Variants of a minibinder against an HTH asnC-type domain-containing protein

The target, from unclassified Candidatus Bathyarchaeota: MLDDISAKVLDEYLRDSRQSIREVARKVGVSSGTVASRLKEMEEEGIIRRYSAILDYEKLGFELTAITEITVSDGKMLEVGEAIAKLSQATGVYNITGDSDLMIVGKFRTRKELSDFTKKTLTFPHVLRTKTHLVLNTLKEDFGVIP

The starting binder, 70 residues long: MMNVQEEFILEFDNTKSEKERKKDIRKKRKAVRKLKKEVKKDKSLSKSDREFNLKAIDLFLSFVNLFLNN

Here is the predicted structure of the unmutated complex.
Amino acid sequence: MLDDISAKVLDEYLRDSRQSIREVARKVGVSSGTVASRLKEMEEEGIIRRYSAILDYEKLGFELTAITEITVSDGKMLEVGEAIAKLSQATGVYNITGDSDLMIVGKFRTRKELSDFTKKTLTFPHVLRTKTHLVLNTLKEDFGVIP
Amino acid sequence: MMNVQEEFILEFDNTKSEKERKKDIRKKRKAVRKLKKEVKKDKSLSKSDREFNLKAIDLFLSFVNLFLNN
């Protein structure tokens, strides 16, 4: 269970995890030792899974985003989804309700890369149908959410 | 007038042969090419809406052609 102090520490780290422990302690209104211990606890419990950078993929040459829905036979959607999740182009893989079983967000440098990705997903066993949506504009893409 | 963005879903049906899938894709390409002509002529569209729709159509057609050319 996340107490109020731990929640405030986490909120500061979601904004900027390069802040010093002293800076976070000042903003939250607790000692530096309290902040350090709460971060350590959250890391050990897996609430903080890892630290990484959030990238602007368009500036890195990934100018094309597609959302692909996949229909899978024989209840094999988790197996297919796990296989697709290993493909570097897939940034999100979701098992969803509705007419399709999987929804994949992908980032691509070229239309050919998207085409090759689509053809590859069709080779996986149990894939019945794919539907590809071309993303015309990415208006927001942010995975760090705090209430 | 049509909502052009709703037409830009490329579907592959793995229960069909490759020949049948390519036939379906060619049919979709033909329909979208016809839609492109209609968008160019449609005086009810604003300039910005026409430009946006034509860019979306061109992107879709360029993607579709890669599946037909292998």

The site combined a target strand, from Leu128 to Leu134, with a helical face running from Arg111 to Leu122. The binder's first strand paired with the target strand through backbone hydrogen bonds from Leu10 and Phe12, extended by Asn14 in the following loop. The binder's second helix lay across the helical face and the target's Leu64, Leu134 and Leu136. All structures and binding outcomes here were computed, not measured. Each variant was made from the best design so far, the incumbent, and compared with it.

The first variant was Phe12→Tyr + Leu66→Val. Binder Phe12 had touched target Leu122 and paired with the Thr130 backbone, while Leu66 had rested against target Arg111, Lys112 and Ser115. The predicted gain was large, and the pair became the incumbent. Tyr12 kept the same contacts, Val66 gave up Ser115, and binder Phe67 and Asn70 gained backbone hydrogen bonds to target Lys119. The helix end may have seated better, but neither replacement could be credited alone.

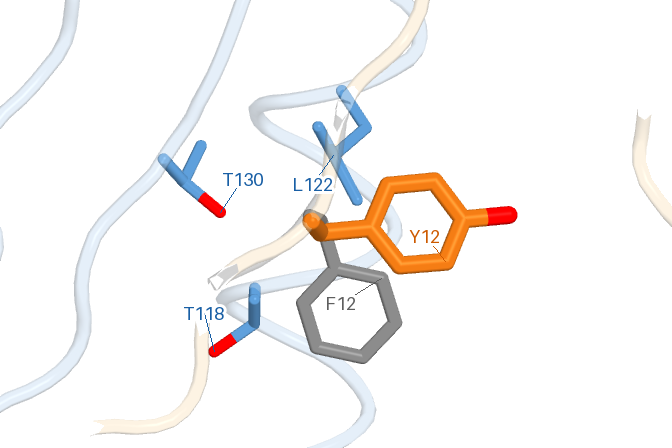
Phe12→Tyr, with the old side chain in gray, the new one in orange, and target Thr118, Leu122 and Thr130 in blue. Dashes in these pictures mark polar contacts in a single prediction; the text follows the consensus of the predictions, so the two can differ.

Leu59→Phe + Asn70→Tyr changed a leucine touching target Leu134 and a terminal asparagine that touched target Lys112 and hydrogen-bonded to Asp116 and Lys119. It ranked lower and was dropped. Phe59 reached target Leu64, but Tyr70 kept only Lys112, so the lost hydrogen bonds may have outweighed the added packing.

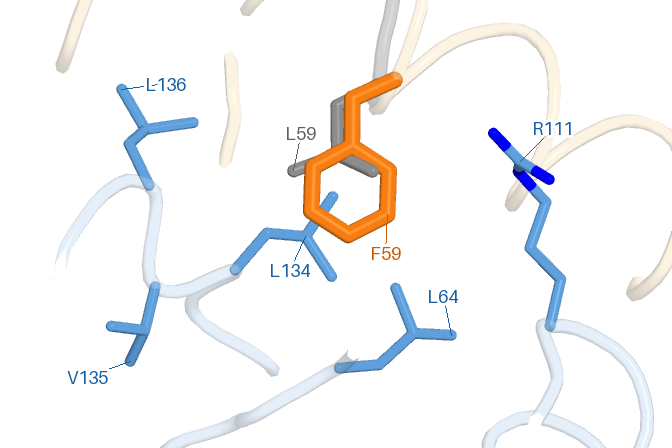
Leu59→Phe near target Leu64, Arg111, Leu134 and Leu136.

Asn14→Ala replaced an amide that hydrogen-bonded to the target backbone at Leu122 and Val127. Predicted binding was reduced. Ala14 still paired with target Leu128 but lost both side-chain bonds, the likely cost, since a methyl group cannot make them. Binder Phe63 also lost touch with target Thr132.

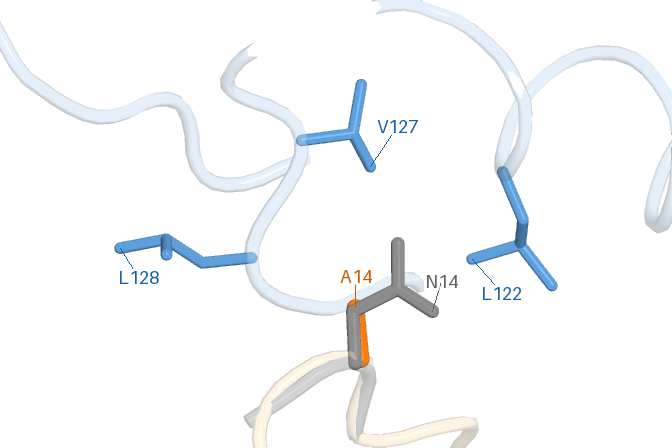
Asn14→Ala beside target Leu122, Val127 and Leu128.

Ala56→Val + Phe60→Arg altered two helix residues, the first resting on target Leu136 and the second grazing Leu134. The modelled interface deteriorated sharply. The binder could not be placed reliably, leaving no new contacts to interpret. Crowding, or a charge beside these leucines, could have been responsible.

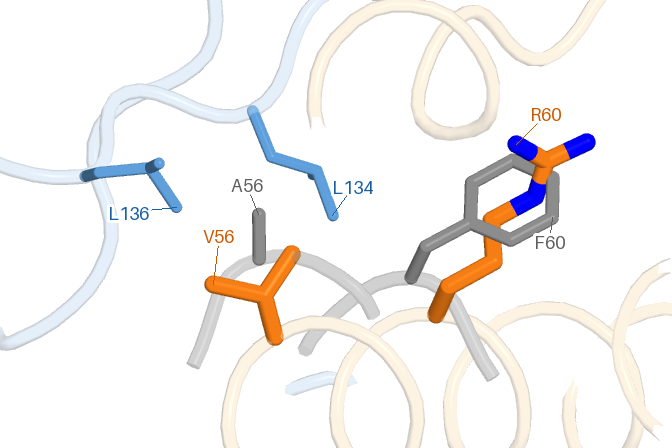
Ala56→Val + Phe60→Arg with target Leu134 and Leu136.

Asn70→Leu replaced the terminal residue that met target Lys112, Asp116 and Lys119. It was predicted to impair binding. Leu70 lay against Lys119 with neither hydrogen bond, suggesting that nonpolar contact was a poor substitute on this charged patch.

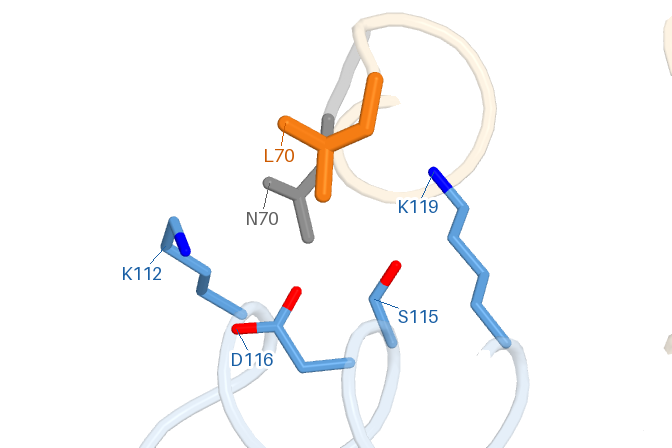
Asn70→Leu near target Lys112, Ser115, Asp116 and Lys119.

Ile9→Ser changed a loop residue lying over target Lys131 and His133. The variant ranked lower. Ser9 touched both, and binder Glu11 gained a salt bridge to Lys131, but the small polar side chain probably covered them less well than isoleucine.

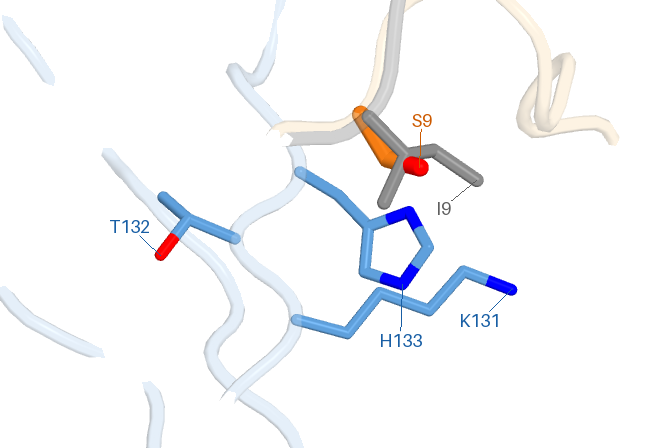
Ile9→Ser beside target Lys131, Thr132 and His133.

Thr15→Ser removed a methyl group from a loop residue that only brushed target Leu128. The result was a predicted loss. Ser15 made the same faint contact, so the contacts offered no explanation.

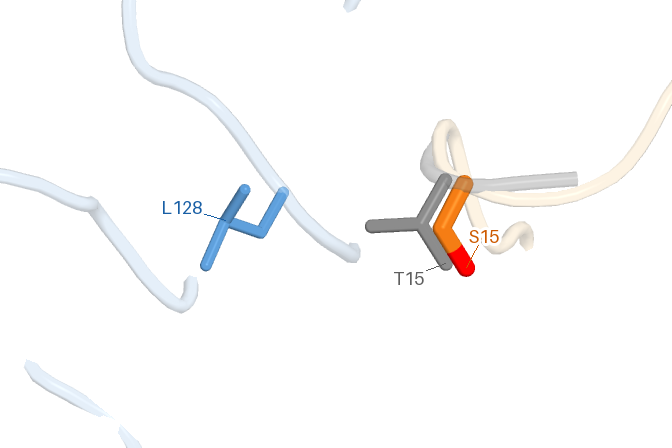
Thr15→Ser near target Leu128.

Phe8→Leu changed a loop residue in marginal contact with target Thr132. Predicted binding improved, and Leu8 joined the incumbent. It remained peripheral, but binder Gln5, Thr15 and Leu59 gained contacts with target Leu136, Leu128 and Leu64, respectively. The benefit was probably indirect, through a small shift in how the binder sat.

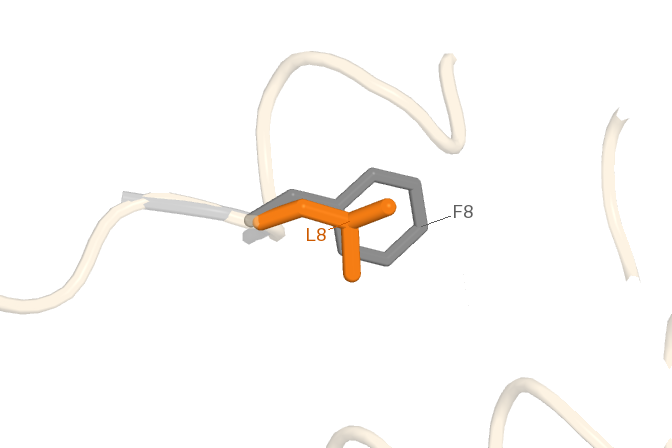
Phe8→Leu, with no target residue near enough to be drawn.

Val66→Thr introduced a hydroxyl where valine touched target Arg111 and Lys112. Predicted binding was essentially unchanged, and Val66 stayed. Threonine kept both contacts, presumably because its branched shape resembles that of valine.

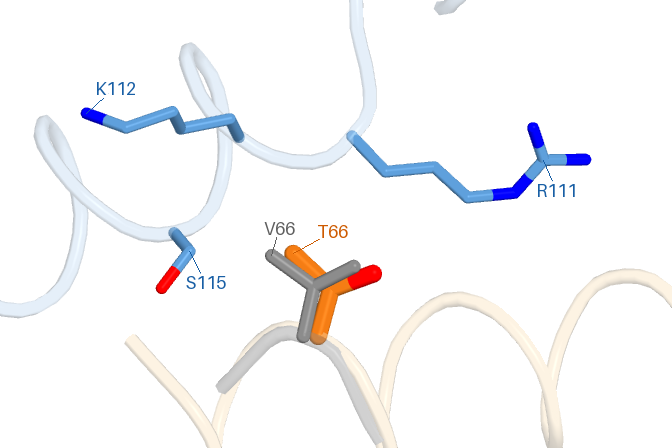
Val66→Thr beside target Arg111, Lys112 and Ser115.

Next came Leu10→Trp + Phe67→Val. Leu10 had paired with target Thr132, and Phe67 had covered target Ser115, Thr118 and Lys119, its backbone hydrogen-bonding to the lysine. The pair ranked lower. Trp10 added packing against Thr132, but Val67 only skimmed Ser115 and Lys119, and several contacts elsewhere lapsed. Losing the ring was a plausible cause, though the replacements were not separated.

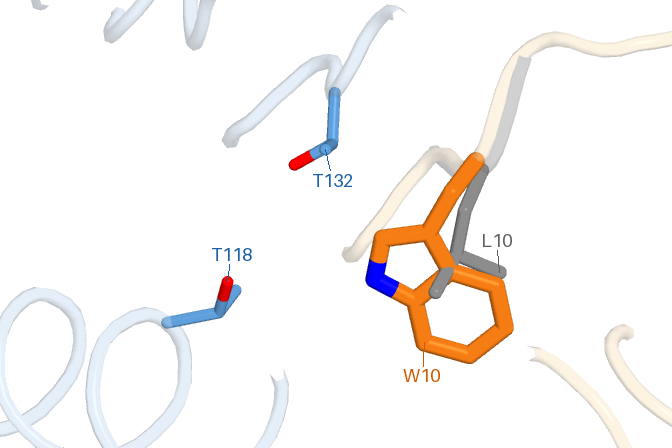
Leu10→Trp near target Thr118 and Thr132.

Phe67→Leu changed only that ring over target Ser115, Thr118 and Lys119. The modelled interface deteriorated. Leu67 retained contact with Ser115 and Lys119 but lost Thr118 and the backbone hydrogen bond. Hydrophobic character alone seemed insufficient without the reach of phenylalanine.

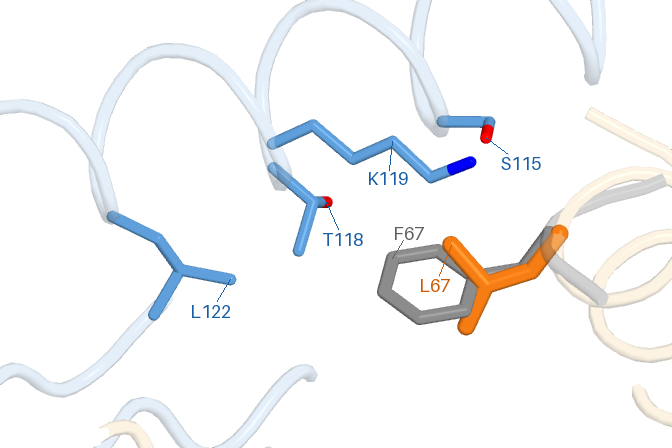
Phe67→Leu with target Ser115, Thr118, Lys119 and Leu122.

Ala56→Ile enlarged the side chain facing target Leu136. It brought a predicted loss. Ile56 found no new partner, and binder Leu59 parted from target Leu64, as though the added bulk had nudged the helix outward.

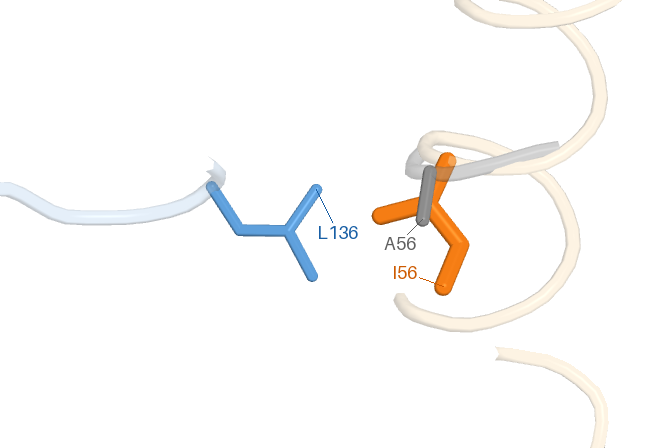
Ala56→Ile beside target Leu136.

Phe52→Leu + Phe63→Leu replaced one ring touching target Leu136 and another set among target Arg111, Leu114, Ser115, Thr132 and Leu134. Predicted binding was reduced. Leu52 had no lasting contact, Leu63 lost Ser115 and Thr132, and binder Phe67 came away from target Lys119. The leucines probably filled the space less fully, although the share of each was unknown.

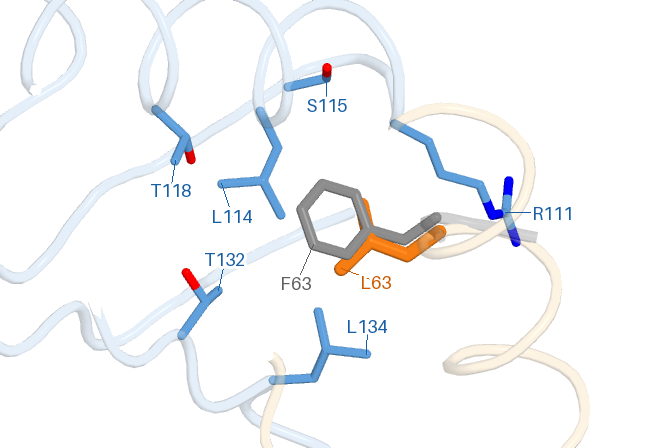
Phe63→Leu among target Arg111, Leu114, Ser115, Thr132 and Leu134.

Ile9→Arg + Asn14→Arg changed the residue over target Lys131 and His133 and the one bonded to the target backbone at Leu122, Val127 and Leu128. It ranked far lower. Arg14 kept those bonds and added one to target Phe124, whereas Arg9 still touched His133 but put a positive charge close to Lys131. Repulsion was a likely contributor, though a cost from Arg14 could not be excluded.

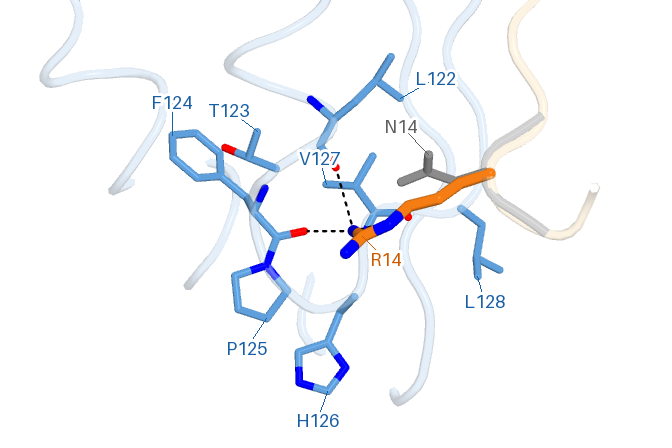
Asn14→Arg near target Leu122, Phe124, Val127 and Leu128.

Ala56→Phe put a ring in place of the methyl against target Leu136. It was predicted to impair binding. Phe56 still touched only Leu136, while binder Ile9 lost target Lys131. Like the other enlargements here, it suggested little spare room.

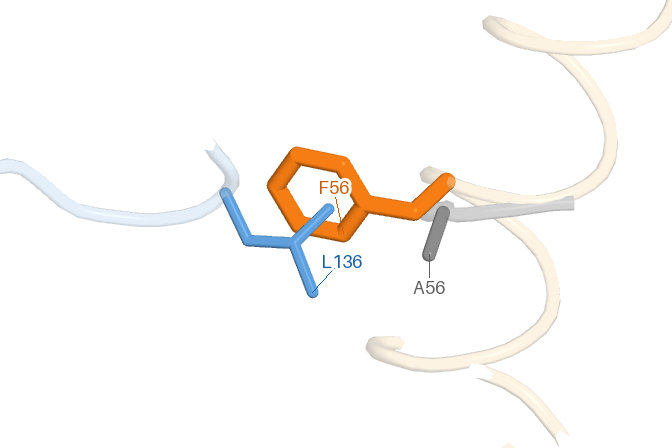
Ala56→Phe beside target Leu136.

Tyr12→Val changed the strand residue that touched target Leu122 and paired with Thr130. The modelled interface improved, and this variant became the incumbent. Val12 kept both interactions. Binder Glu11 gained packing and a salt bridge with target Arg129 as binder Asp13 left it, and binder Asn14 regained packing against Leu122. Valine's preference for strands may have helped align these neighbours.

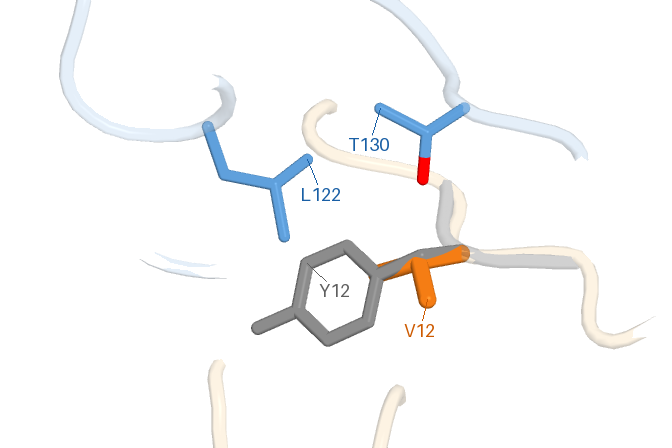
Tyr12→Val with target Leu122 and Thr130.

Asn70→Thr replaced a residue that now touched target Lys112 and hydrogen-bonded through its backbone to Lys119. The variant ranked about level, and Asn70 stayed. Thr70 lost Lys112 but kept the backbone bond and added a side-chain bond to Lys119, apparently an even exchange.

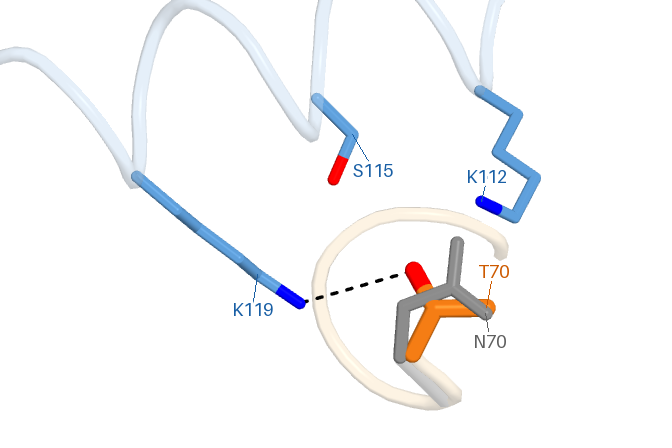
Asn70→Thr near target Lys112, Ser115 and Lys119.

The best design overall carried Phe8→Leu + Phe12→Val + Leu66→Val. It ranked far higher than the start, and its interface was predicted with confidence.

Its sequence: MMNVQEELILEVDNTKSEKERKKDIRKKRKAVRKLKKEVKKDKSLSKSDREFNLKAIDLFLSFVNVFLNN

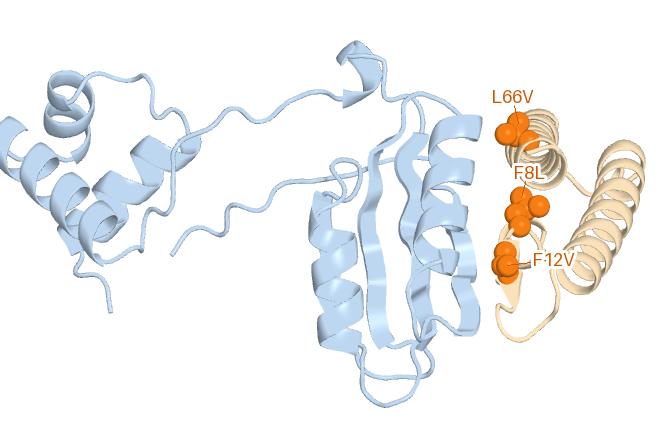
The final complex, with the target in pale blue, the binder in pale orange, and side chains that differ from the start as orange spheres.

The predictions favored a binder that paired with the target strand through positions 10, 12 and 14 while covering the neighbouring surface with a helix. Along the binder's strand and loops, they favored hydrophobic Ile9 over target Lys131 and His133, acidic Glu11 beside target Arg129, and the Asn14 amide against the target backbone. Valine was preferred to tyrosine at 12. Even peripheral positions mattered, with leucine ahead of phenylalanine at 8 and threonine ahead of serine at 15.

On the binder's helix, the predictions favored small Ala56 against target Leu136 and aromatic Phe67 across target Ser115, Thr118 and Lys119. Keeping Phe52, Leu59, Phe60 and Phe63 was supported only by paired replacements. Valine or threonine suited position 66, and asparagine or threonine suited 70. The changes to avoid were added bulk at 56, smaller side chains at 9, 14 or 67, and loss of hydrogen bonding at 70. Arginine near target Lys131 or Leu134 also looked unfavorable, though neither case was tested alone.